The starting design is a nanobody that sits against its target, a DUF4258 domain-containing protein from Cystobacterineae, using both its CDR loops and one face of its framework.

Target sequence: MDVFFDVGPFRLTRHAKQRAVERGISLEVVRIVIRHGMPLRDERGDRYSVQGVRRPCCIPPGLWNKALGVVVPVDRYGDIPTLIRESGPKAGAGRG

Starting nanobody: QVQLQESGGGLVQAGGSLRLSCAGSGRTSSLDAMAWFRQAPGKEREFVSSIILGTGSTVYRDSVKGRFTIARDNAANAVYLQMNSLKPEDTAVYYCAAFDFDRGKSYWGQGTQVTVSS

The two are predicted to dock like this:
């Protein structure tokens, strides 16, 4: 049985899909963040981000720049409940 | 195409342990992630754990965190699921899945039964 999920083993909730449209976040960007990002763990799950990750040579700089501002949480059920654009600590705040 | 074969299921008493294995064959070089799902009779299939093959990052369903460990075999396109402190509610058919993000493809094994008796 072939079941296509939005991001590999993770499914975007209806809310997350709405946030993607509202915030201009493509599925391609979400996949980049999950594939290459490092999760920060909190009490409700893991939050994937590519902040501080060196751009892979196979990804164009313009596309990578779009991913840098995106945080992808994966909840305790394996779903992506929302998508966040620049909602966490600003990259470079107090760091230059 | 990718073919997945699970093994290691069986009957175990509550508190016991099992190790599930999933071996992939075929065009496995393009896979981005592997995961375990499970399905109990009359219930929907649910996520158990995943591993991103390029980074090694893992995600666990909350109810299995601390008890189950997903890991990749270094020498193969295979993963295993170490299941400790098993509970009757872990009883299900466990499915291995693999994902190719760029092609939007998922591949699934046939499943292996895990039964945990009280």
């Amino acid at each position: 049985m072939d079941v296509f999920f939005d991001v590999g083993p993770f499914r975007l909730t209806r809310h997350a899909k709405q946030r993607a449209v509202e915030r201009g976040i493509s599925l391609e960007v979400v996949r980049i963040v999950i594939r290459h990002g490092m999760p920060l763990r909190d009490e409700r799950g893991d939050r994937y981000s590519v902040q501080g990750v060196r751009r892979p040579c196979c990804i164009p700089p313009g596309l990578w720049n779009k991913a840098l501002g995106v945080v992808v949480p994966v909840d305790r059920y394996g779903d992506i409940p929302t998508l966040i654009r620049e909602s966490g600590p600003k990259a470079g705040a107090g760091r230059g | 195409q990718v073919q997945l074969q699970e093994s290691g299921g069986g009957l175990v008493q509550a508190g016991g342990s099992l190790r599930l294995s999933c071996a992939g064959s075929g065009r496995t070089s393009s896979l981005d992630a592997m995961a375990w799902f499970r399905q109990a009779p009359g219930k929907e299939r649910e996520f158990v754990s995943s591993i991103i093959l390029g980074t090694g990052s893992t995600v666990y369903r909350d109810s299995v965190k601390g008890r189950f460990t997903i890991a990749r075999d270094n020498a193969a396109n295979a993963v295993y699921l170490q299941m400790n402190s098993l509970k009757p509610e872990d009883t299900a058919v466990y499915y291995c899945a693999a994902f190719d993000f760029d092609r939007g493809k998922s591949y699934w094994g046939q499943g292996t039964q895990v039964t945990v008796s009280s």

All structures and outcomes here are computational predictions about the interface, and none has been measured. Numbering runs sequentially along each chain rather than following an antibody scheme.

The binder's F37, F47 and F99 gather around a target loop containing F5, G8, P9 and F10. Binder F101 reaches between that loop and a target helix, whose R35 forms salt bridges with binder D32 and D102. CDR2 extends across to target P39 and Y48.

Each candidate is built on the reference, the best design so far, and its swaps carry forward only if it improves on that design.

What happens with I to M at position 52 and G to R at position 104?

Prediction: Binding is expected to be much weaker. In CDR2, I52 rests on target I34 and R35, while G104 in CDR3 grazes target F4. Both replacements are longer and might crowd the interface, but the candidate cannot be placed reliably enough to tell.

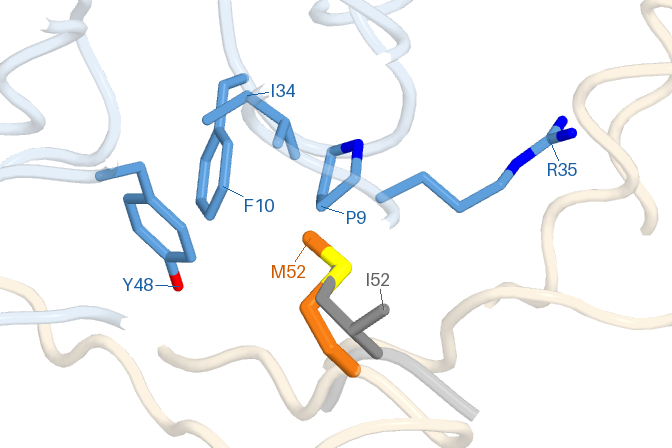
I to M at position 52 near target I34 and R35, with the old side chain gray, the new one orange and target residues blue. Each close-up shows one of several predicted models, with close polar atoms joined by dashes; the discussion ignores those that don't recur across predictions.

How about T to Y at position 55, F to K at position 101 and S to N at position 106?

Prediction: These swaps are expected to hurt badly. Binder T55 touches target H36, S106 hydrogen-bonds to the backbone of target V3, and F101 lies among target V7, G8, R31, I34 and R35. Lysine would put positive charge near those arginines, a plausible cost, though the new pose is uncertain.

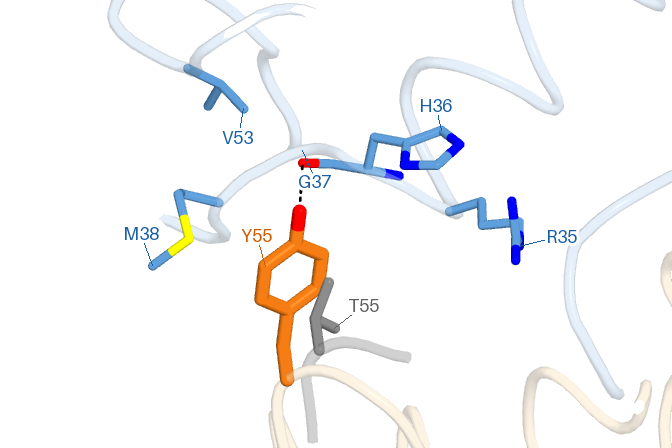
T to Y at position 55, with target R35, H36 and M38.

What comes of D to E at position 32, I to V at position 52 and F to L at position 99?

Prediction: Modelled binding is sharply reduced, with no dependable pose. Each swap looks conservative, yet glutamate lengthens the CDR1 partner of target R35, valine trims the side chain against target I34, and leucine removes the ring beside target F5, G8 and P9. Shape may matter as much as chemical class.

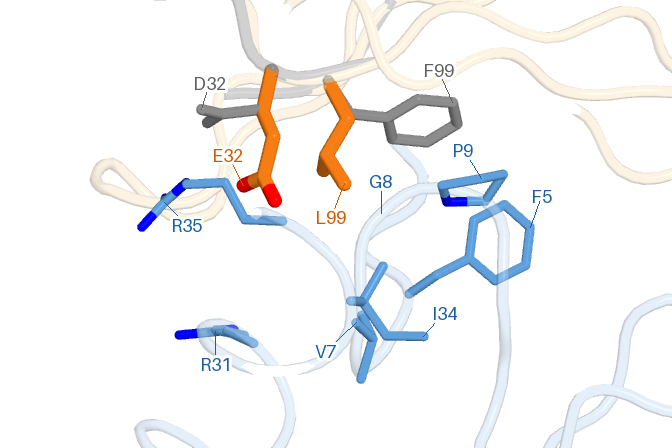
F to L at position 99 and D to E at position 32, overlaid on the reference pose near target P9 and R35.

What about A to Y at position 35 with F to W at position 101?

Prediction: This candidate is far less likely to bind, by the model. Binder A35 only brushes target P9, and F101 already fits between the target's loop and helix. Larger side chains may overfill either space, although no clear arrangement emerges to confirm it.

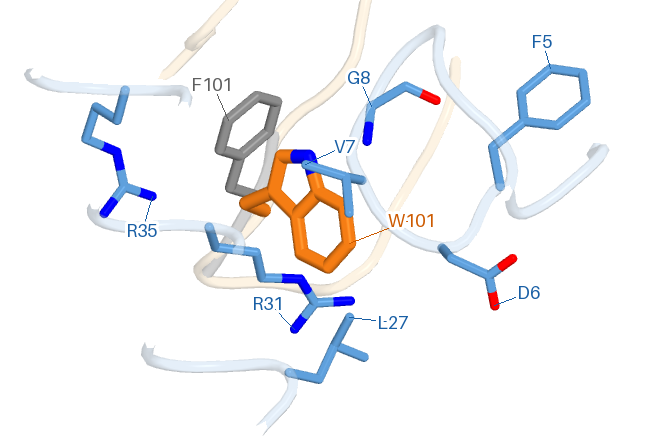
F to W at position 101, overlaid on the reference pose among target V7, G8, R31 and R35.

How do F to E at position 99 and G to N at position 104 fare?

Prediction: Together they are predicted to weaken binding greatly. Glutamate puts a charge where F99 meets the nonpolar target residues F5, G8 and P9, and shielding a charge from water is usually costly. Asparagine's effect near target F4 is unknown, since the complex is poorly defined.

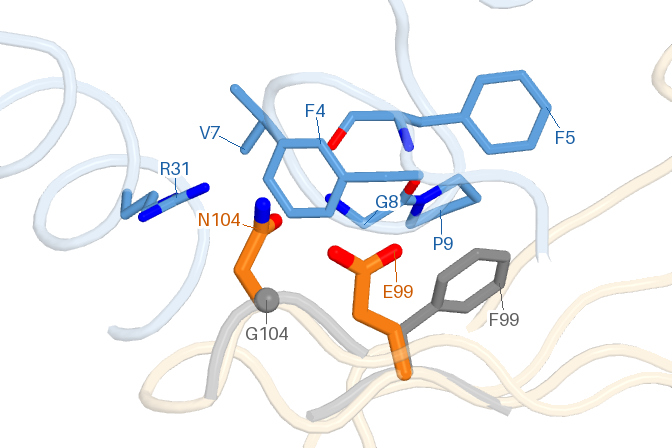
F to E at position 99 and G to N at position 104, overlaid on the reference pose near target F4, F5 and P9.

And F to P at position 99 with G to V at position 104?

Prediction: Computed binding is much weaker, and the placement is unreliable. Proline lacks the broad ring that F99 lays against target G8 and P9. Both new residues also restrict the backbone, so they may reshape CDR3.

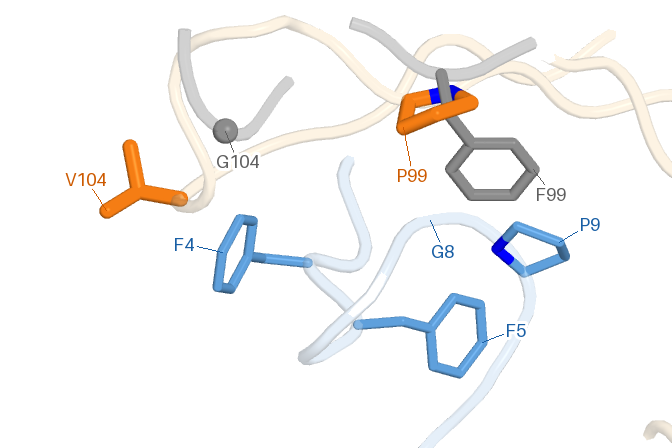
F to P at position 99 and G to V at position 104, overlaid on the reference pose near target F4, G8 and P9.

What follows from S to L at position 50 and V to M at position 59?

Prediction: This CDR2 pair is expected to hurt substantially. Binder S50 sits against target P9 and F10, and V59 against target F10, Y48 and V74. Enlarging both could crowd target F10, but the new contacts are unresolved and neither swap can be singled out.

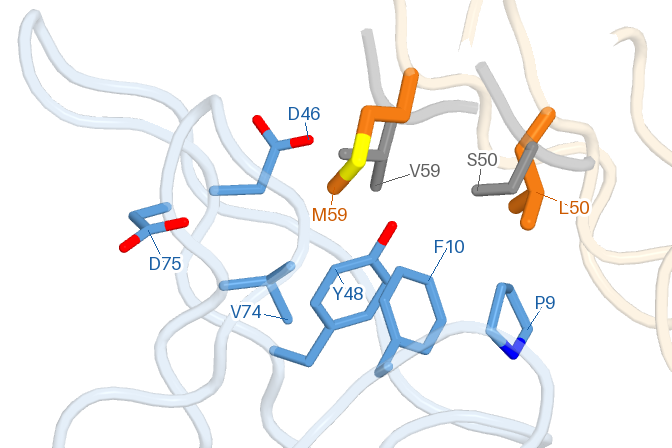
V to M at position 59 and S to L at position 50, around target P9, F10 and Y48.

What if the swaps are S to P at position 57 and S to D at position 106?

Prediction: Modelled binding drops steeply. Binder S57 touches target P39 and hydrogen-bonds to target Y48, while S106 bonds to the backbone of target V3. Proline could distort CDR2 and aspartate could suit that backbone poorly, though there is no trustworthy pose to check.

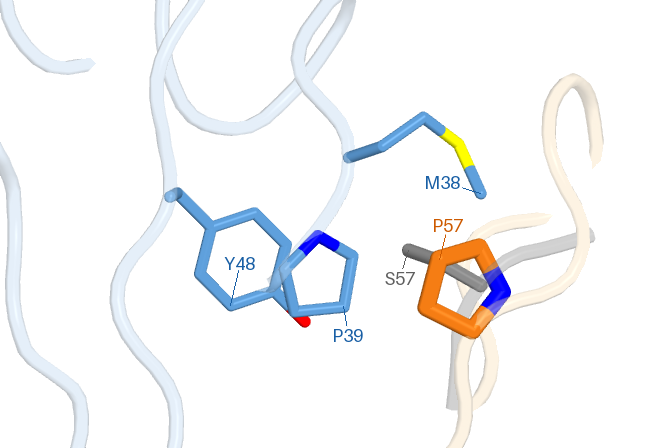
S to P at position 57, beside target M38, P39 and Y48.

How does F to L at position 99 do alongside D to W at position 102?

Prediction: The model makes binding far less likely and finds no convincing fit. Tryptophan cannot keep the salt bridge from D102 to target R35, and leucine offers the target loop less surface than F99. Either loss could contribute.

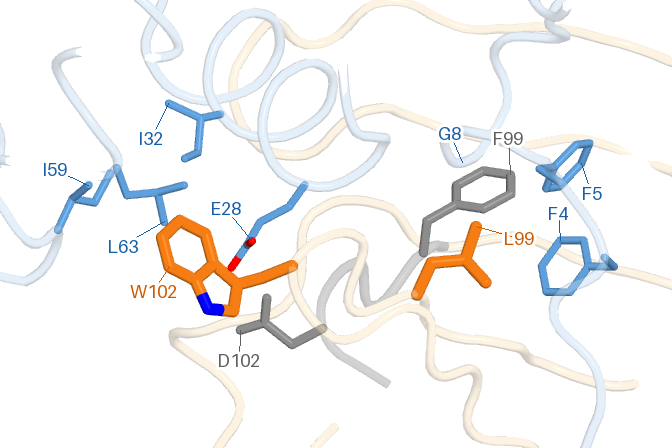
F to L at position 99 and D to W at position 102, with target F4, F5, G8 and E28.

What do I to V at position 52, S to N at position 57 and F to Y at position 101 do?

Prediction: They are predicted to weaken binding severely. The original residues touch target I34 and R35 (I52), P39 and Y48 (S57), and both loop and helix (F101). These are modest chemical changes, and without a settled pose the contacts do not explain the result.

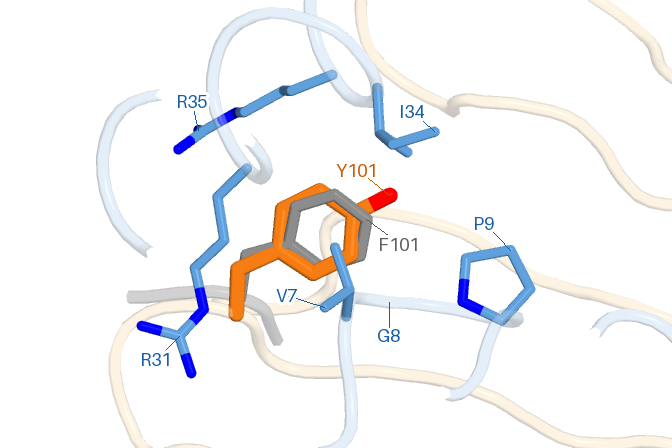
F to Y at position 101, among target V7, G8, R31 and R35.

What about pairing F to L at position 99 with S to P at position 106?

Prediction: Expected binding is greatly reduced. Proline has no hydroxyl to offer the backbone of target V3, and leucine gives up aromatic contact with target F5. That may loosen both ends of CDR3, though where the candidate sits is unclear.

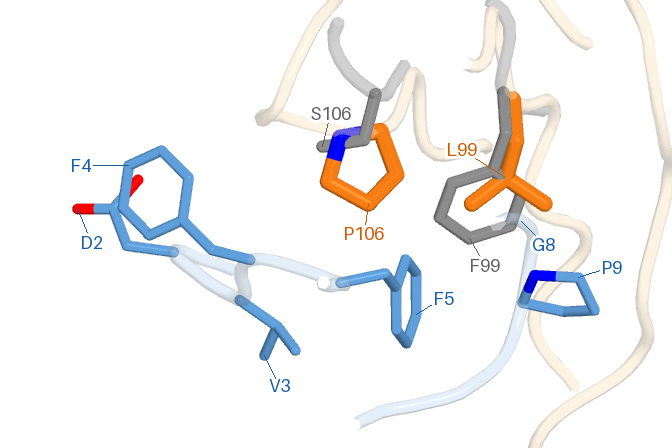
F to L at position 99 and S to P at position 106, near target V3, F5 and P9.

Where do A to V at position 35 and D to N at position 102 lead?

Prediction: Binding comes out much weaker in the model, with the orientation in doubt. Valine adds branching where alanine just reaches target P9. Asparagine keeps roughly the shape of D102 but drops the charge that pairs with target R35. Crowding and lost attraction are both possible causes.

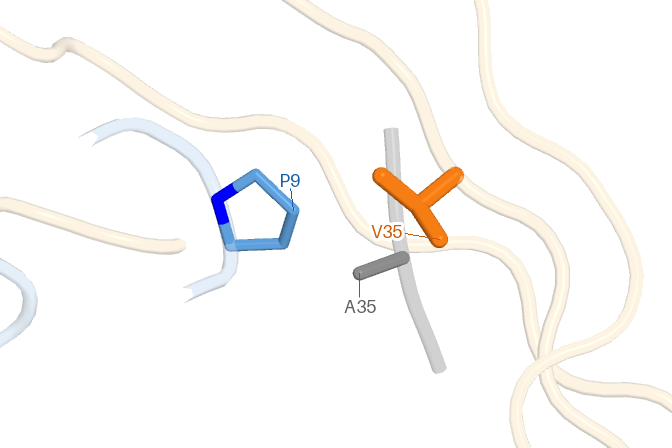
A to V at position 35, next to target P9.

How about I to T at position 52 with D to E at position 102?

Prediction: The pair is expected to hurt considerably. Threonine is smaller and more polar than the isoleucine lying on target I34. Glutamate keeps its charge, but its length may misalign the salt bridge to target R35. No firm pose separates these explanations.

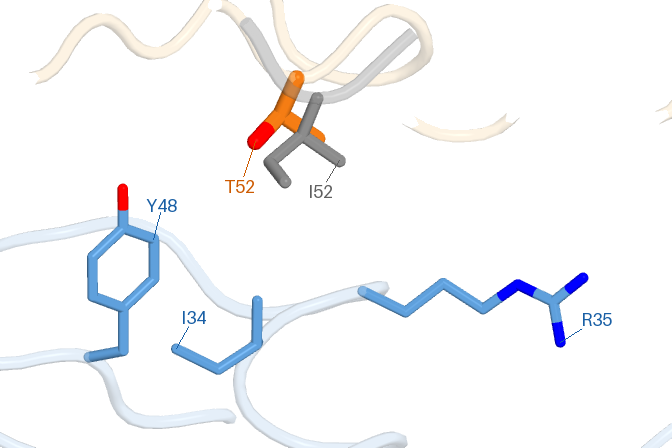
I to T at position 52, near target I34, R35 and Y48.

What happens with S to W at position 57 and G to D at position 104?

Prediction: Computed binding is stronger, and this candidate becomes the reference. W57 gives up serine's contact and hydrogen bond with target Y48 and lies across target M38 and P39, a nonpolar patch that plausibly suits a broad ring. D104 lightly touches target R31, whereas glycine grazed target F4.

Elsewhere, the backbone of binder F101 gains a hydrogen bond to target R31, while F37 and F99 leave target F5 and I52 leaves target I34. Neither swap can take sole credit.

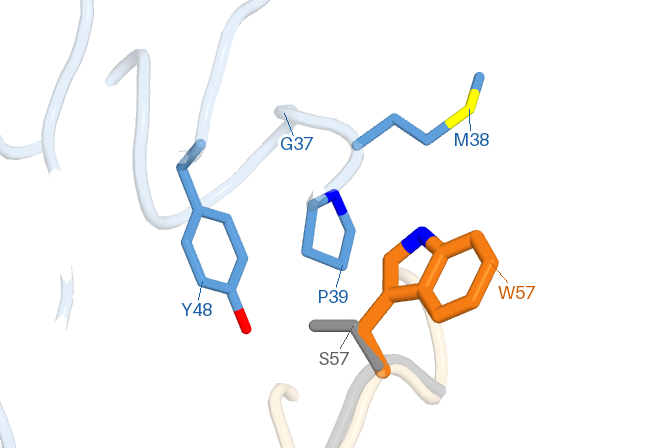
S to W at position 57, with target M38, P39 and Y48.

What comes of F to A at position 99 and F to R at position 101?

Prediction: Binding becomes far less likely, by the model, and no credible pose forms. Alanine removes most of the side chain covering target G8 and P9. Arginine replaces a ring lying along target R31 and R35 with a charge they would probably repel.

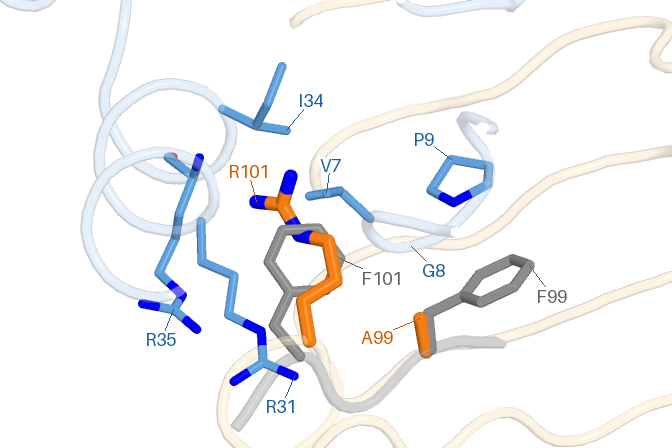
F to R at position 101 and F to A at position 99, overlaid on the reference pose near target P9, R31 and R35.

How do S to F at position 29, V to M at position 59 and F to Y at position 101 fare?

Prediction: They are expected to help, and all three join the reference. Y101 keeps most of phenylalanine's contacts, losing target I34, and its hydroxyl adds a hydrogen bond to the backbone of target G8. M59 stays on target F10 and trades target Y48 for D46 and V74. F29 in CDR1, like the serine before it, makes no lasting contact.

Binder F37 and F99 also regain target F5, and R61 meets target Y77. Both M59 and Y101 appeared earlier in much poorer candidates, so the accompanying residues evidently matter.

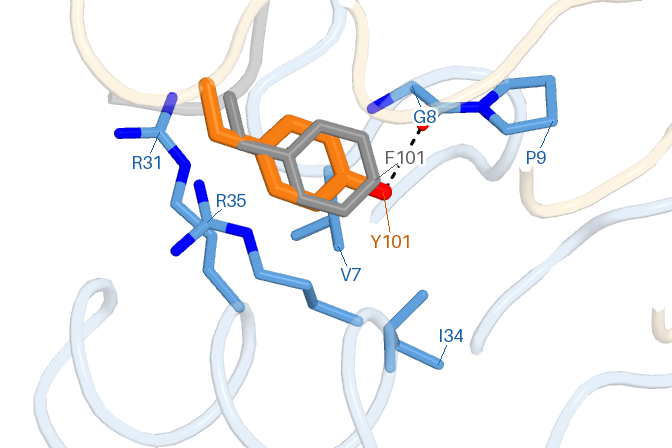
F to Y at position 101, with target G8, R31, I34 and R35.

What about T to Q at position 58 with M to S at position 59?

Prediction: Modelled binding is improved, so the reference takes both swaps. Q58 retains threonine's backbone hydrogen bond to target R41. S59 still touches target F10 but lets go of target D46 and V74. Meanwhile, binder W57 settles against target D46 and Y48 and hydrogen-bonds to D46. The smaller serine may make room for tryptophan, although its effect is not isolated.

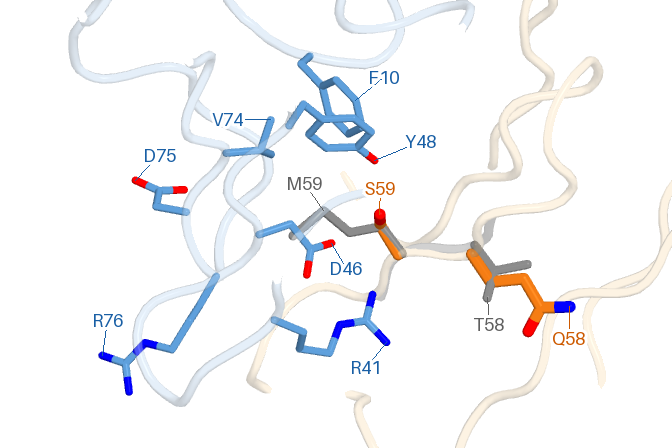
M to S at position 59 and T to Q at position 58, near target F10, R41, D46 and Y48.

What follows from Y to R at position 101 and D to Y at position 104?

Prediction: These swaps are predicted to weaken binding drastically. In the reference, Y101 hydrogen-bonds to target G8, and D104 now forms a salt bridge with target R31. Adding a positive charge and removing a negative one probably suits this arginine-bearing helix poorly, though the candidate's own contacts cannot be established.

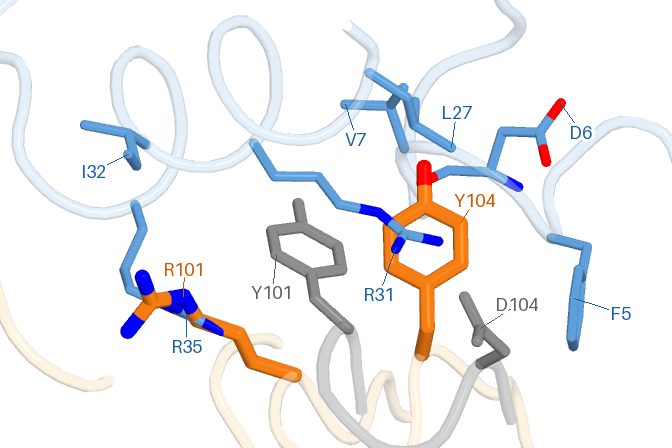
Y to R at position 101 and D to Y at position 104, overlaid on the reference pose near target V7, R31 and R35.

The best design overall carries F29, W57, Q58, S59, Y101 and D104. Its predicted binding is far stronger than that of the starting nanobody, and its interface is modelled with confidence.

Final nanobody: QVQLQESGGGLVQAGGSLRLSCAGSGRTFSLDAMAWFRQAPGKEREFVSSIILGTGWQSYRDSVKGRFTIARDNAANAVYLQMNSLKPEDTAVYYCAAFDYDRDKSYWGQGTQVTVSS

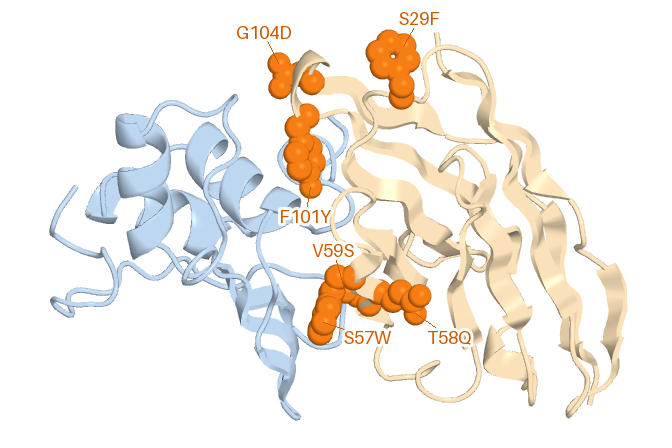
The final complex, with the target pale blue, the binder pale orange and side chains that differ from the start as orange spheres.

Against this target, the predictions favor aromatic cover for the loop from F4 to F10, supplied by binder F37, F47, F99 and W108, with small residues at binder positions 35 and 50 beside target P9. At the helix, they favor acidic partners for the arginines: D32 and D102 for target R35, and D104 for target R31. Nearby, the best design keeps isoleucine at position 52 and uses tyrosine at position 101 to span loop and helix. In CDR2, the favored combination is a broad W57 against target M38, P39, D46 and Y48, with Q58 and a small S59 alongside.

The predictions argue against positive charge at binder position 101, losing the ring at 99, replacing I52 or D102, and putting proline into the contact loops. Because every candidate combines swaps, these are patterns across designs rather than verdicts on single residues.